Reading a nanobody interface on a Streptomyces barrel protein

A phenylalanine stands out from a run of glycines and alanine on one strand of the target, an allene oxide cyclase barrel-like domain-containing protein from Streptomyces. The starting nanobody laid its CDR3 along that strand, while its other loops and framework reached a short helix, neighboring strands and a loop carrying an aspartate. All structures and outcomes here were computed rather than measured, with each mutation judged by how a structure prediction model scored the interface.

The target sequence: MSKVTNSGTGDTSGLPELSILDGRHRLAVHGLTIHQDSFTIRYTITPPLPGGDDEASILLFLEAEDDLGRTYSDWGGAFGRSPDGTHTDGSITGQPAVAAGAGEIRARITFLRDGEEFPYALTLPLP

The starting nanobody: QVQLVESGGGLVQAGGSLRLSCAASGFTGPVTASAWFRRAPGKEREFVAYIRMSDGKTEYTDSVKGRFTISRDHAKNTVSLQMNSLRPEDTAVYYCAKLVYDGGWGFTYWGQGTRVTVSA

In silico complex, binder last:
């Protein structure tokens, strides 16, 4: 399979991958899905987030705007360990509907762990 | 479906108090963490207060320590924010967030916000 890309990366299309949570994990964005009234960012975290009480103390939230200046609010998300146990699958949703003509979402995803904020900036192309 | 509804906002003079509440509608699972955030006009949303439901651990942003208290009721369906010694810079829309952790999955829900205005 060949990748059609103008980037200098090997097989990546420019979707972000970040070191997160004091370098203990990596977050990779796998896509952005447009819905009628919202959009959803899909991601994975490797190695998986710990289960139990420690994992229950981590809140994720989204702040976003587009390249046209419209802002979007966090409308919730979910994450859980993959069936094979190798990573955490997750999604986070922003509202309202993506503005017609917007070319990108400029997002900040923040992990709130035990009162400490770990913010990460992402820029995601819109289809 | 789950909805979170904040209440208790309003207009209050500096030095006064308000108590915000966050109630779940359609909520059927355990809440594992709750937080309050706020957004002042023209500013980014900022963290205010957090409570972990399993052991009651709390954390606060520095600017509200000693003035604000997050608490949970006995049913764990309602989380409150007691705001004392209010200042004009506390003026914001206050949002409740709740994390439901179930079966290895964490689900985050947000309320629509309640407005607090602190007059000089």
């Amino acid at each position: 399979m060949s990748k059609v890309t103008n980037s200098g990366t090997g097989d990546t299309s420019g979707l972000p991958e970040l070191s997160i949570l004091d370098g203990r994990h990596r977050l990779a964005v796998h896509g952005l899905t447009i819905h009628q009234d919202s959009f959803t960012i899909r991601y994975t975290i490797t190695p998986p987030l710990p289960g139990g009480d420690d994992e229950a103390s981590i809140l994720l939230f989204l702040e976003a705007e587009d390249d046209l200046g419209r802002t979007y609010s966090d409308w919730g998300g979910a994450f859980g360990r993959s069936p094979d146990g190798t990573h955490t699958d997750g999604s986070i949703t922003g509202q309202p509907a993506v503005a017609a003509g917007a070319g990108e979402i400029r997002a900040r995803i923040t992990f709130l762990r035990d009162g400490e904020e770990f913010p990460y900036a992402l820029t995601l192309p819109l289809p | 479906q789950v909805q979170l509804v904040e209440s208790g906002g309003g207009l209050v003079q500096a030095g006064g108090s308000l108590r915000l509440s966050c109630a779940a509608s359609g909520f059927t699972g355990p809440v594992t963490a709750s937080a309050w955030f706020r957004r002042a006009p023209g500013k980014e949303r900022e963290f205010v207060a957090y409570i972990r439901m399993s052991d009651g651990k709390t954390e606060y942003t520095d600017s509200v320590k000693g003035r604000f208290t997050i608490s949970r009721d006995h049913a764990k369906n309602t989380v409150s924010l007691q705001m004392n010694s209010l200042r004009p810079e506390d003026t914001a829309v206050y949002y409740c967030a709740k994390l439901v952790y179930d079966g290895g999955w964490g689900f985050t829900y947000w309320g629509q916000g309640t407005r607090v205005t602190v007059s000089a």

Numbering runs sequentially along each chain and follows no antibody scheme. Each design was made from the best one so far, called the parent, and compared with it.

The first design carried A33L in CDR1, where the alanine only grazed the target's A56. Predicted binding was stronger, and the mutation was kept. The leucine rested against target S57 and L59, and the nanobody's F37 now reached L59 too. Its F47 also gained a backbone hydrogen bond to target E117, and its E59 met target D114. The larger nonpolar side chain probably filled space that alanine had left open between helix and strand.

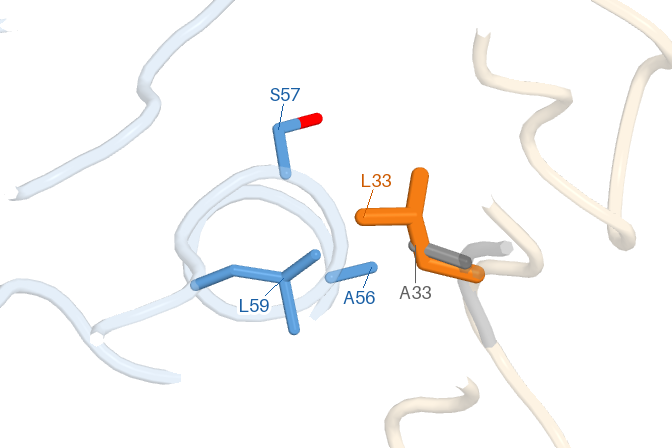
A33L near target A56, S57 and L59, with the old side chain in gray, the new one in orange and target residues in blue. These views use one predicted model apiece and draw its polar contacts as dashes; a bond that most other predictions lack is treated as absent in the text.

In CDR3, F107Y added a hydroxyl to a ring that lay against target A78. The design ranked about level with the parent, which stayed in place. Tyrosine made the same contact, suggesting that the hydroxyl neither found a partner nor got in the way.

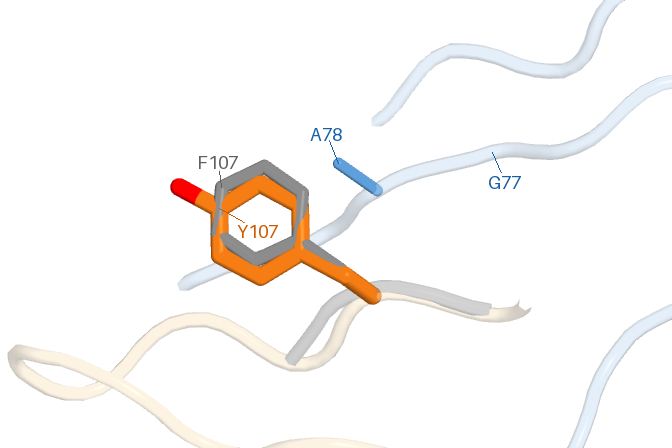
F107Y beside target G77 and A78.

Y50H changed a CDR2 tyrosine that leaned on D114 and G115 in the target's loop. Predicted binding hardly moved, so the tyrosine stayed. Histidine touched target L112 and D114 and hydrogen-bonded to the backbone of G115, while the nanobody's K57 lost a salt bridge to D114. The gains and losses may have canceled, or none may have mattered much.

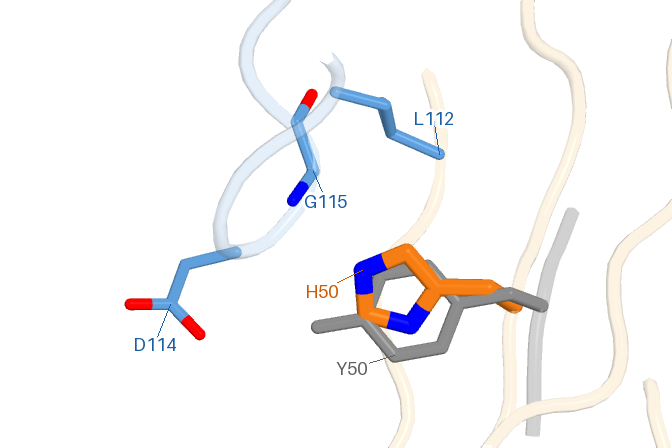
Y50H with target L112, D114 and G115.

F107S replaced the CDR3 ring on target A78 with a small polar side chain. This design ranked worse and was dropped. Serine only brushed target G77 and A78, and the nanobody's R45 traded a backbone hydrogen bond to target E63 for a salt bridge. Glycine and alanine offer a low, flat surface, which likely takes a sizable side chain to reach and cover.

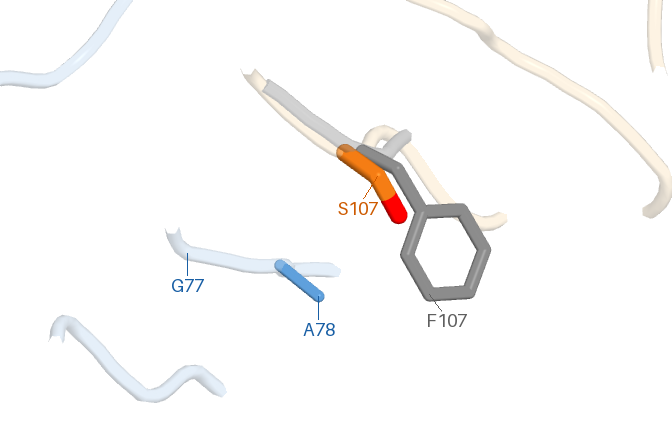
F107S beside target G77 and A78.

R52F altered a CDR2 arginine that, in this parent, hydrogen-bonded to target S57. The result was a predicted loss. Phenylalanine sat against S57 without the hydrogen bond, the nanobody's L33 came away from target L59, and its K57 lost the salt bridge to target D114. A rigid ring may have fitted this spot poorly and disturbed its neighbors.

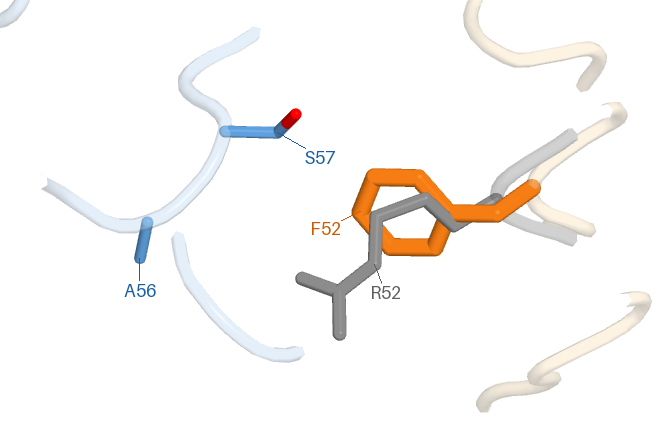
R52F near target A56 and S57.

L33D put an acid in place of the CDR1 leucine that touched target S57 and L59. It underperformed in silico, and leucine remained. Aspartate hydrogen-bonded to S57, and the nanobody's R52 gained a salt bridge to target D114. However, both position 33 and F37 lost contact with target L59, and F47 lost its backbone bond to target E117. The new polar contacts apparently could not make up for lost packing around a hydrophobic residue.

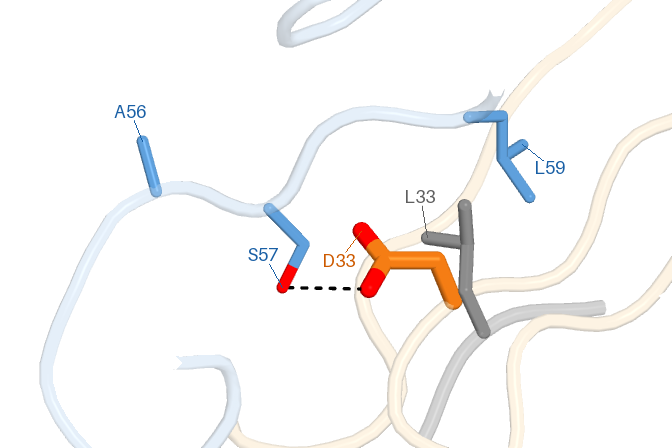
L33D near target A56, S57 and L59.

W105M changed the CDR3 tryptophan that spread across target A78, F79, G80 and D89. The design was inferior by the score. Methionine held on to F79 and G80 but missed A78 and D89. Although hydrophobic, its thin, flexible chain probably could not cover the strand as a broad double ring did.

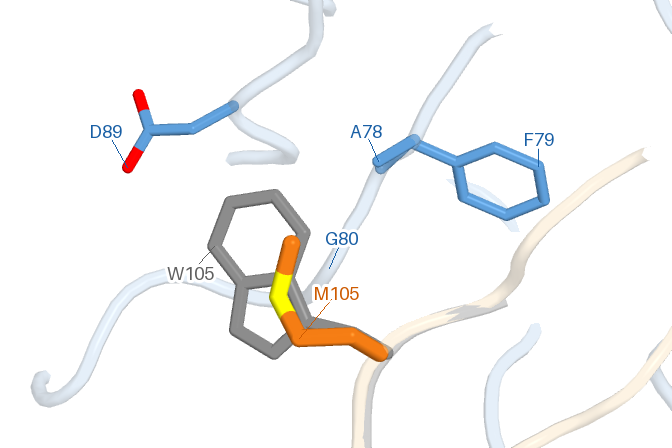
W105M with target A78, F79, G80 and D89.

W105Q swapped the same tryptophan, with the same footprint, for a polar amide. Predicted binding was weaker, and the parent kept W105. Glutamine touched only target G80 and formed no hydrogen bond in return, again pointing to lost surface coverage.

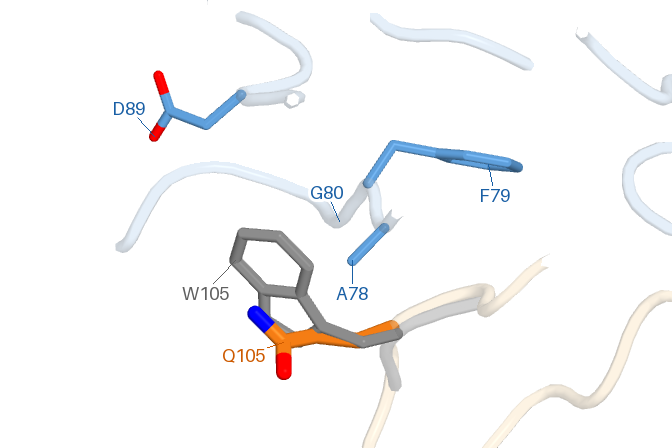
W105Q with target A78, F79, G80 and D89.

Back in CDR2, E59Y replaced a glutamate that lay against target D114 and G115. This design ranked better and became the parent, now A33L+E59Y. Tyrosine kept both contacts and added a hydrogen bond to D114. Nearby, the nanobody's Y50 reached target L112 and its R52 formed a salt bridge with D114, though F47 let go of target G115 and E117 and R45 lost its backbone bond to target E63. The likely benefit was replacing a negative charge beside an aspartate with a neutral hydrogen-bond donor.

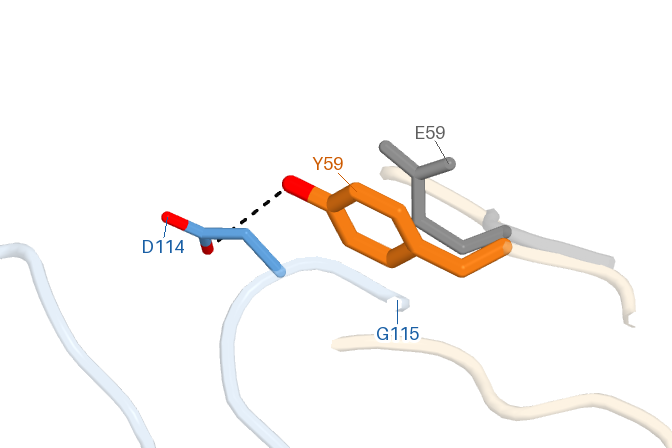
E59Y beside target D114 and G115.

Y59H exchanged that new tyrosine, bonded to target D114 and resting on G115, for a smaller ring. It came out as a predicted loss. Histidine still touched both residues, but its hydrogen bond went to the backbone of D114. It may have been too short to engage the aspartate as tyrosine had.

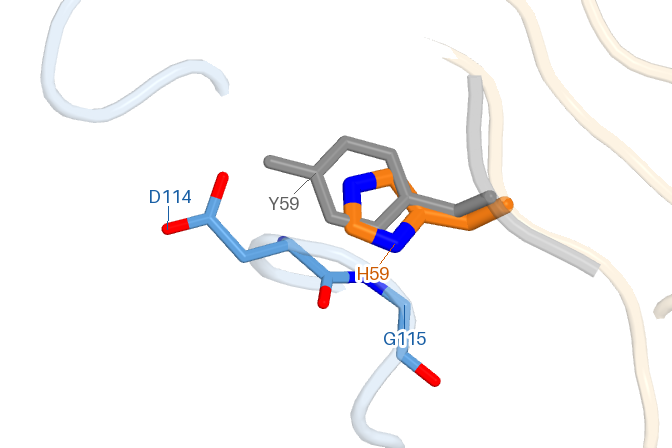
Y59H beside target D114 and G115.

W105S put serine where the CDR3 tryptophan covered target A78 through G80 and D89. The design ranked below the parent. Serine made only glancing contact with F79 and G80, presumably leaving most of the patch uncovered.

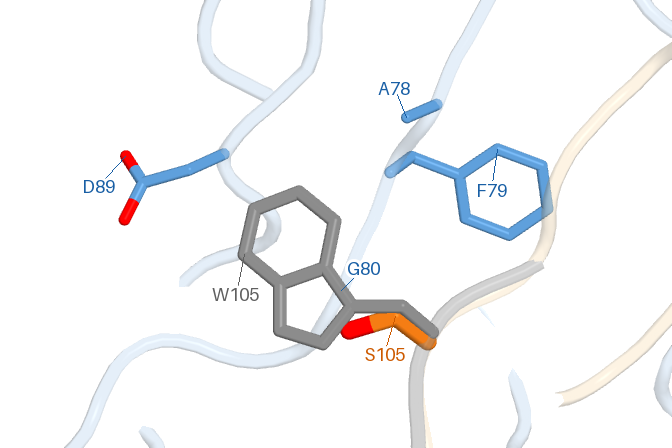
W105S with target A78, F79, G80 and D89.

F107Y came up again, now on the parent carrying Y59, where the phenylalanine still lay on target A78. By the score there was little to choose between them, and F107 stayed. Tyrosine kept the A78 contact, consistent with the ring being the useful part of either residue.

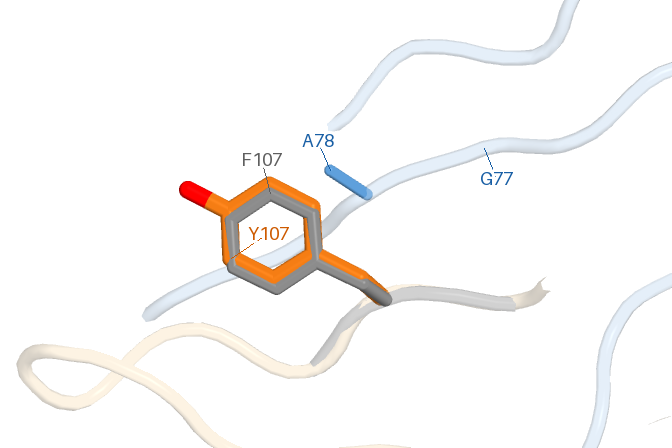
F107Y in the A33L+E59Y background, beside target G77 and A78.

W105Y substituted another aromatic residue for the tryptophan on target A78, F79, G80 and D89. It underperformed the parent in silico. Like methionine, tyrosine retained F79 and G80 but lost A78 and D89. Aromatic character alone seemed insufficient, and the full width of tryptophan was probably what suited this patch.

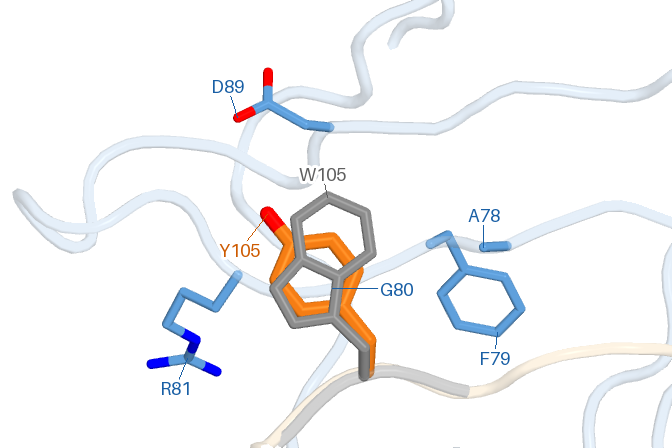
W105Y with target A78, F79, G80, R81 and D89.

R52L removed the CDR2 arginine, which in the current parent formed a salt bridge with target D114. Predicted binding was essentially unchanged, and the mutation was not carried forward. Leucine settled against target S57, so the salt bridge appeared dispensable. Phenylalanine's earlier loss may therefore have owed more to shape than to the missing charge, although the two mutations were made in different parents.

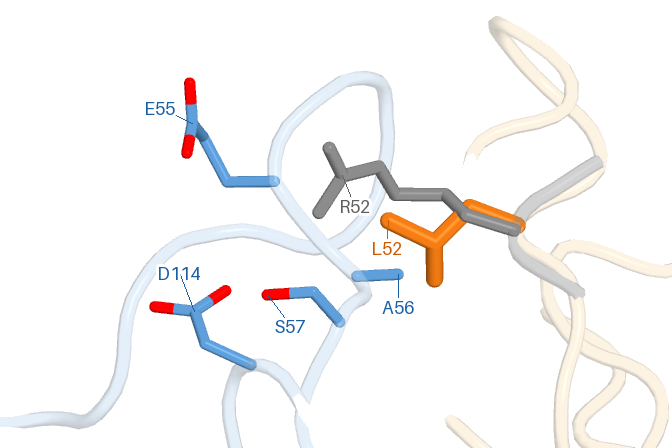
R52L with target E55, A56, S57 and D114.

Y59R placed a positive charge where the CDR2 tyrosine hydrogen-bonded to target D114 and touched G115. The design was inferior by the score. Arginine bonded to the backbone of D114, formed no salt bridge and lost G115. Contacts shifted elsewhere too: the nanobody's F37 and F47 gained some, while its L33, R39 and Y50 parted from target S57, S73 and L112, respectively. An opposite charge was seemingly no substitute for a well-placed ring and hydroxyl.

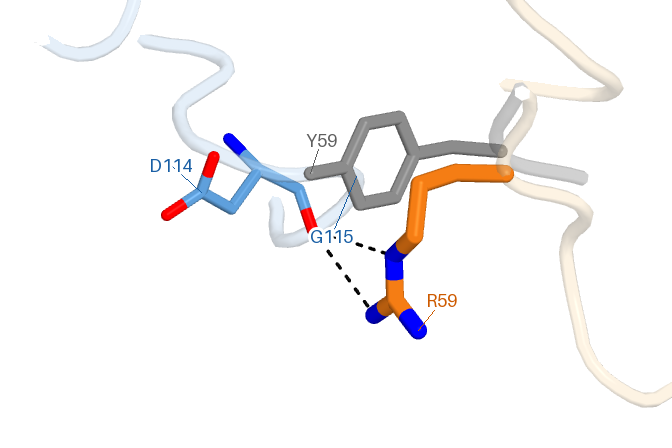
Y59R beside target D114 and G115.

Y59L gave the same position, facing target D114 and G115, a purely nonpolar side chain. Predicted binding was far weaker, and tyrosine remained. Leucine touched both residues but could not hydrogen-bond to either. As with arginine, the nanobody's R39 and Y50 lost their contacts with target S73 and L112, despite framework gains elsewhere. Covering an aspartate without offering a polar partner is costly, which may explain why leucine fell further than histidine or arginine.

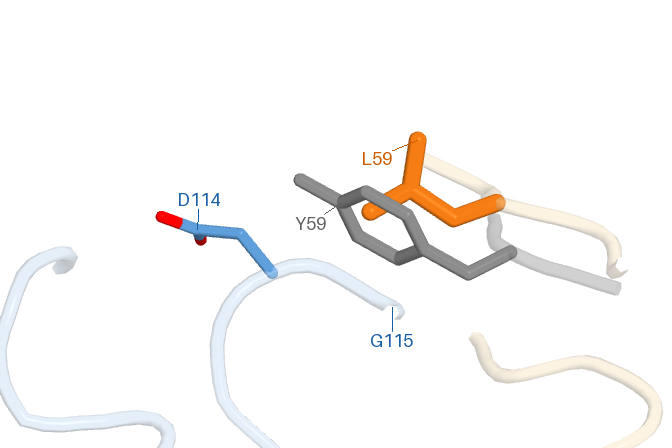
Y59L beside target D114 and G115.

G106Y added a large side chain to a CDR3 glycine whose only contact was a backbone-to-backbone hydrogen bond with target F79. The design outperformed the parent in silico and replaced it. Tyrosine preserved the backbone bond and nestled against target E55, A56 and F79, although the nanobody's R39 lost a salt bridge to target E63. The ring probably filled vacant space between the target's helix and its phenylalanine without upsetting the strand pairing.

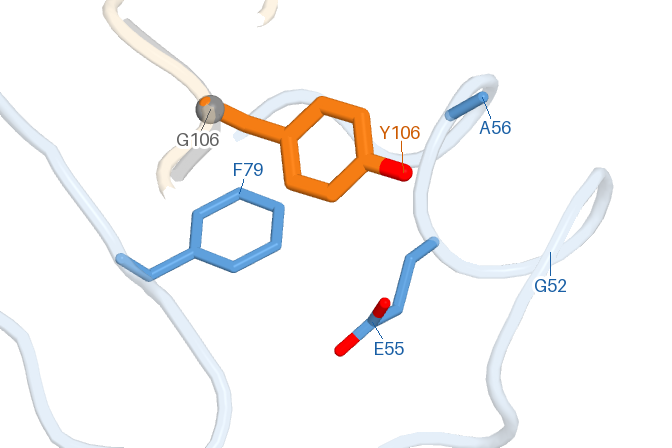
G106Y among target G52, E55, A56 and F79.

T32M changed a CDR1 threonine that touched target A56 and hydrogen-bonded to its backbone. The design ranked about the same, so the parent stood. Methionine only skimmed target D53 and A56, but the nanobody's L33 and L99 regained contact with target L59. Its R39 also recovered the salt bridge to target E63, while its E44 moved away from that like charge. These shifts may have offset the lost hydrogen bond.

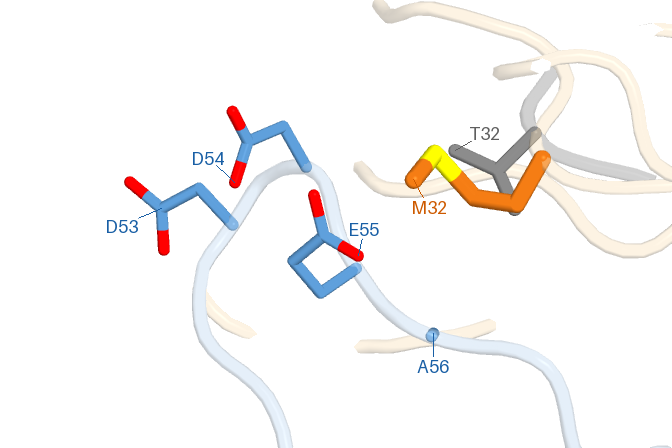
T32M near target D53, D54, E55 and A56.

The best design overall was A33L+E59Y+G106Y. It ranked far better than the starting nanobody, and its interface was predicted with confidence.

Its sequence: QVQLVESGGGLVQAGGSLRLSCAASGFTGPVTLSAWFRRAPGKEREFVAYIRMSDGKTYYTDSVKGRFTISRDHAKNTVSLQMNSLRPEDTAVYYCAKLVYDGGWYFTYWGQGTRVTVSA

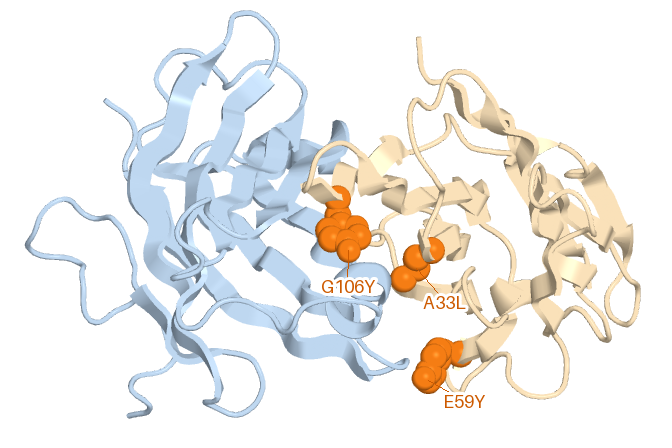
The whole final complex, with the target in pale blue, the nanobody in pale orange and the side chains of A33L+E59Y+G106Y as orange spheres.

Taken together, the predictions favored a CDR3 that paired with the target's glycine-rich strand and covered it with aromatic rings. The backbones of nanobody positions 106 and 108 bonded to target F79 and G77. Tryptophan was preferred at 105 over every replacement tried, tyrosine at 106 bridged strand and helix, and either phenylalanine or tyrosine served at 107. The framework's F37, F47 and W110 lay on the hydrophobic surface formed by target L59, F61 and L112, but were never varied, so their contribution went untested.

Beyond CDR3, the predictions favored leucine at nanobody position 33, beside the target's helix, and tyrosine at position 59, where it could both lie on the loop and hydrogen-bond to target D114. Positions 32, 50 and 52 each tolerated a substitution without improving. The choices they argued against were a smaller side chain at 105, serine at 107, an acid at 33, phenylalanine at 52 and giving up the tyrosine at 59, above all for a nonpolar residue such as leucine.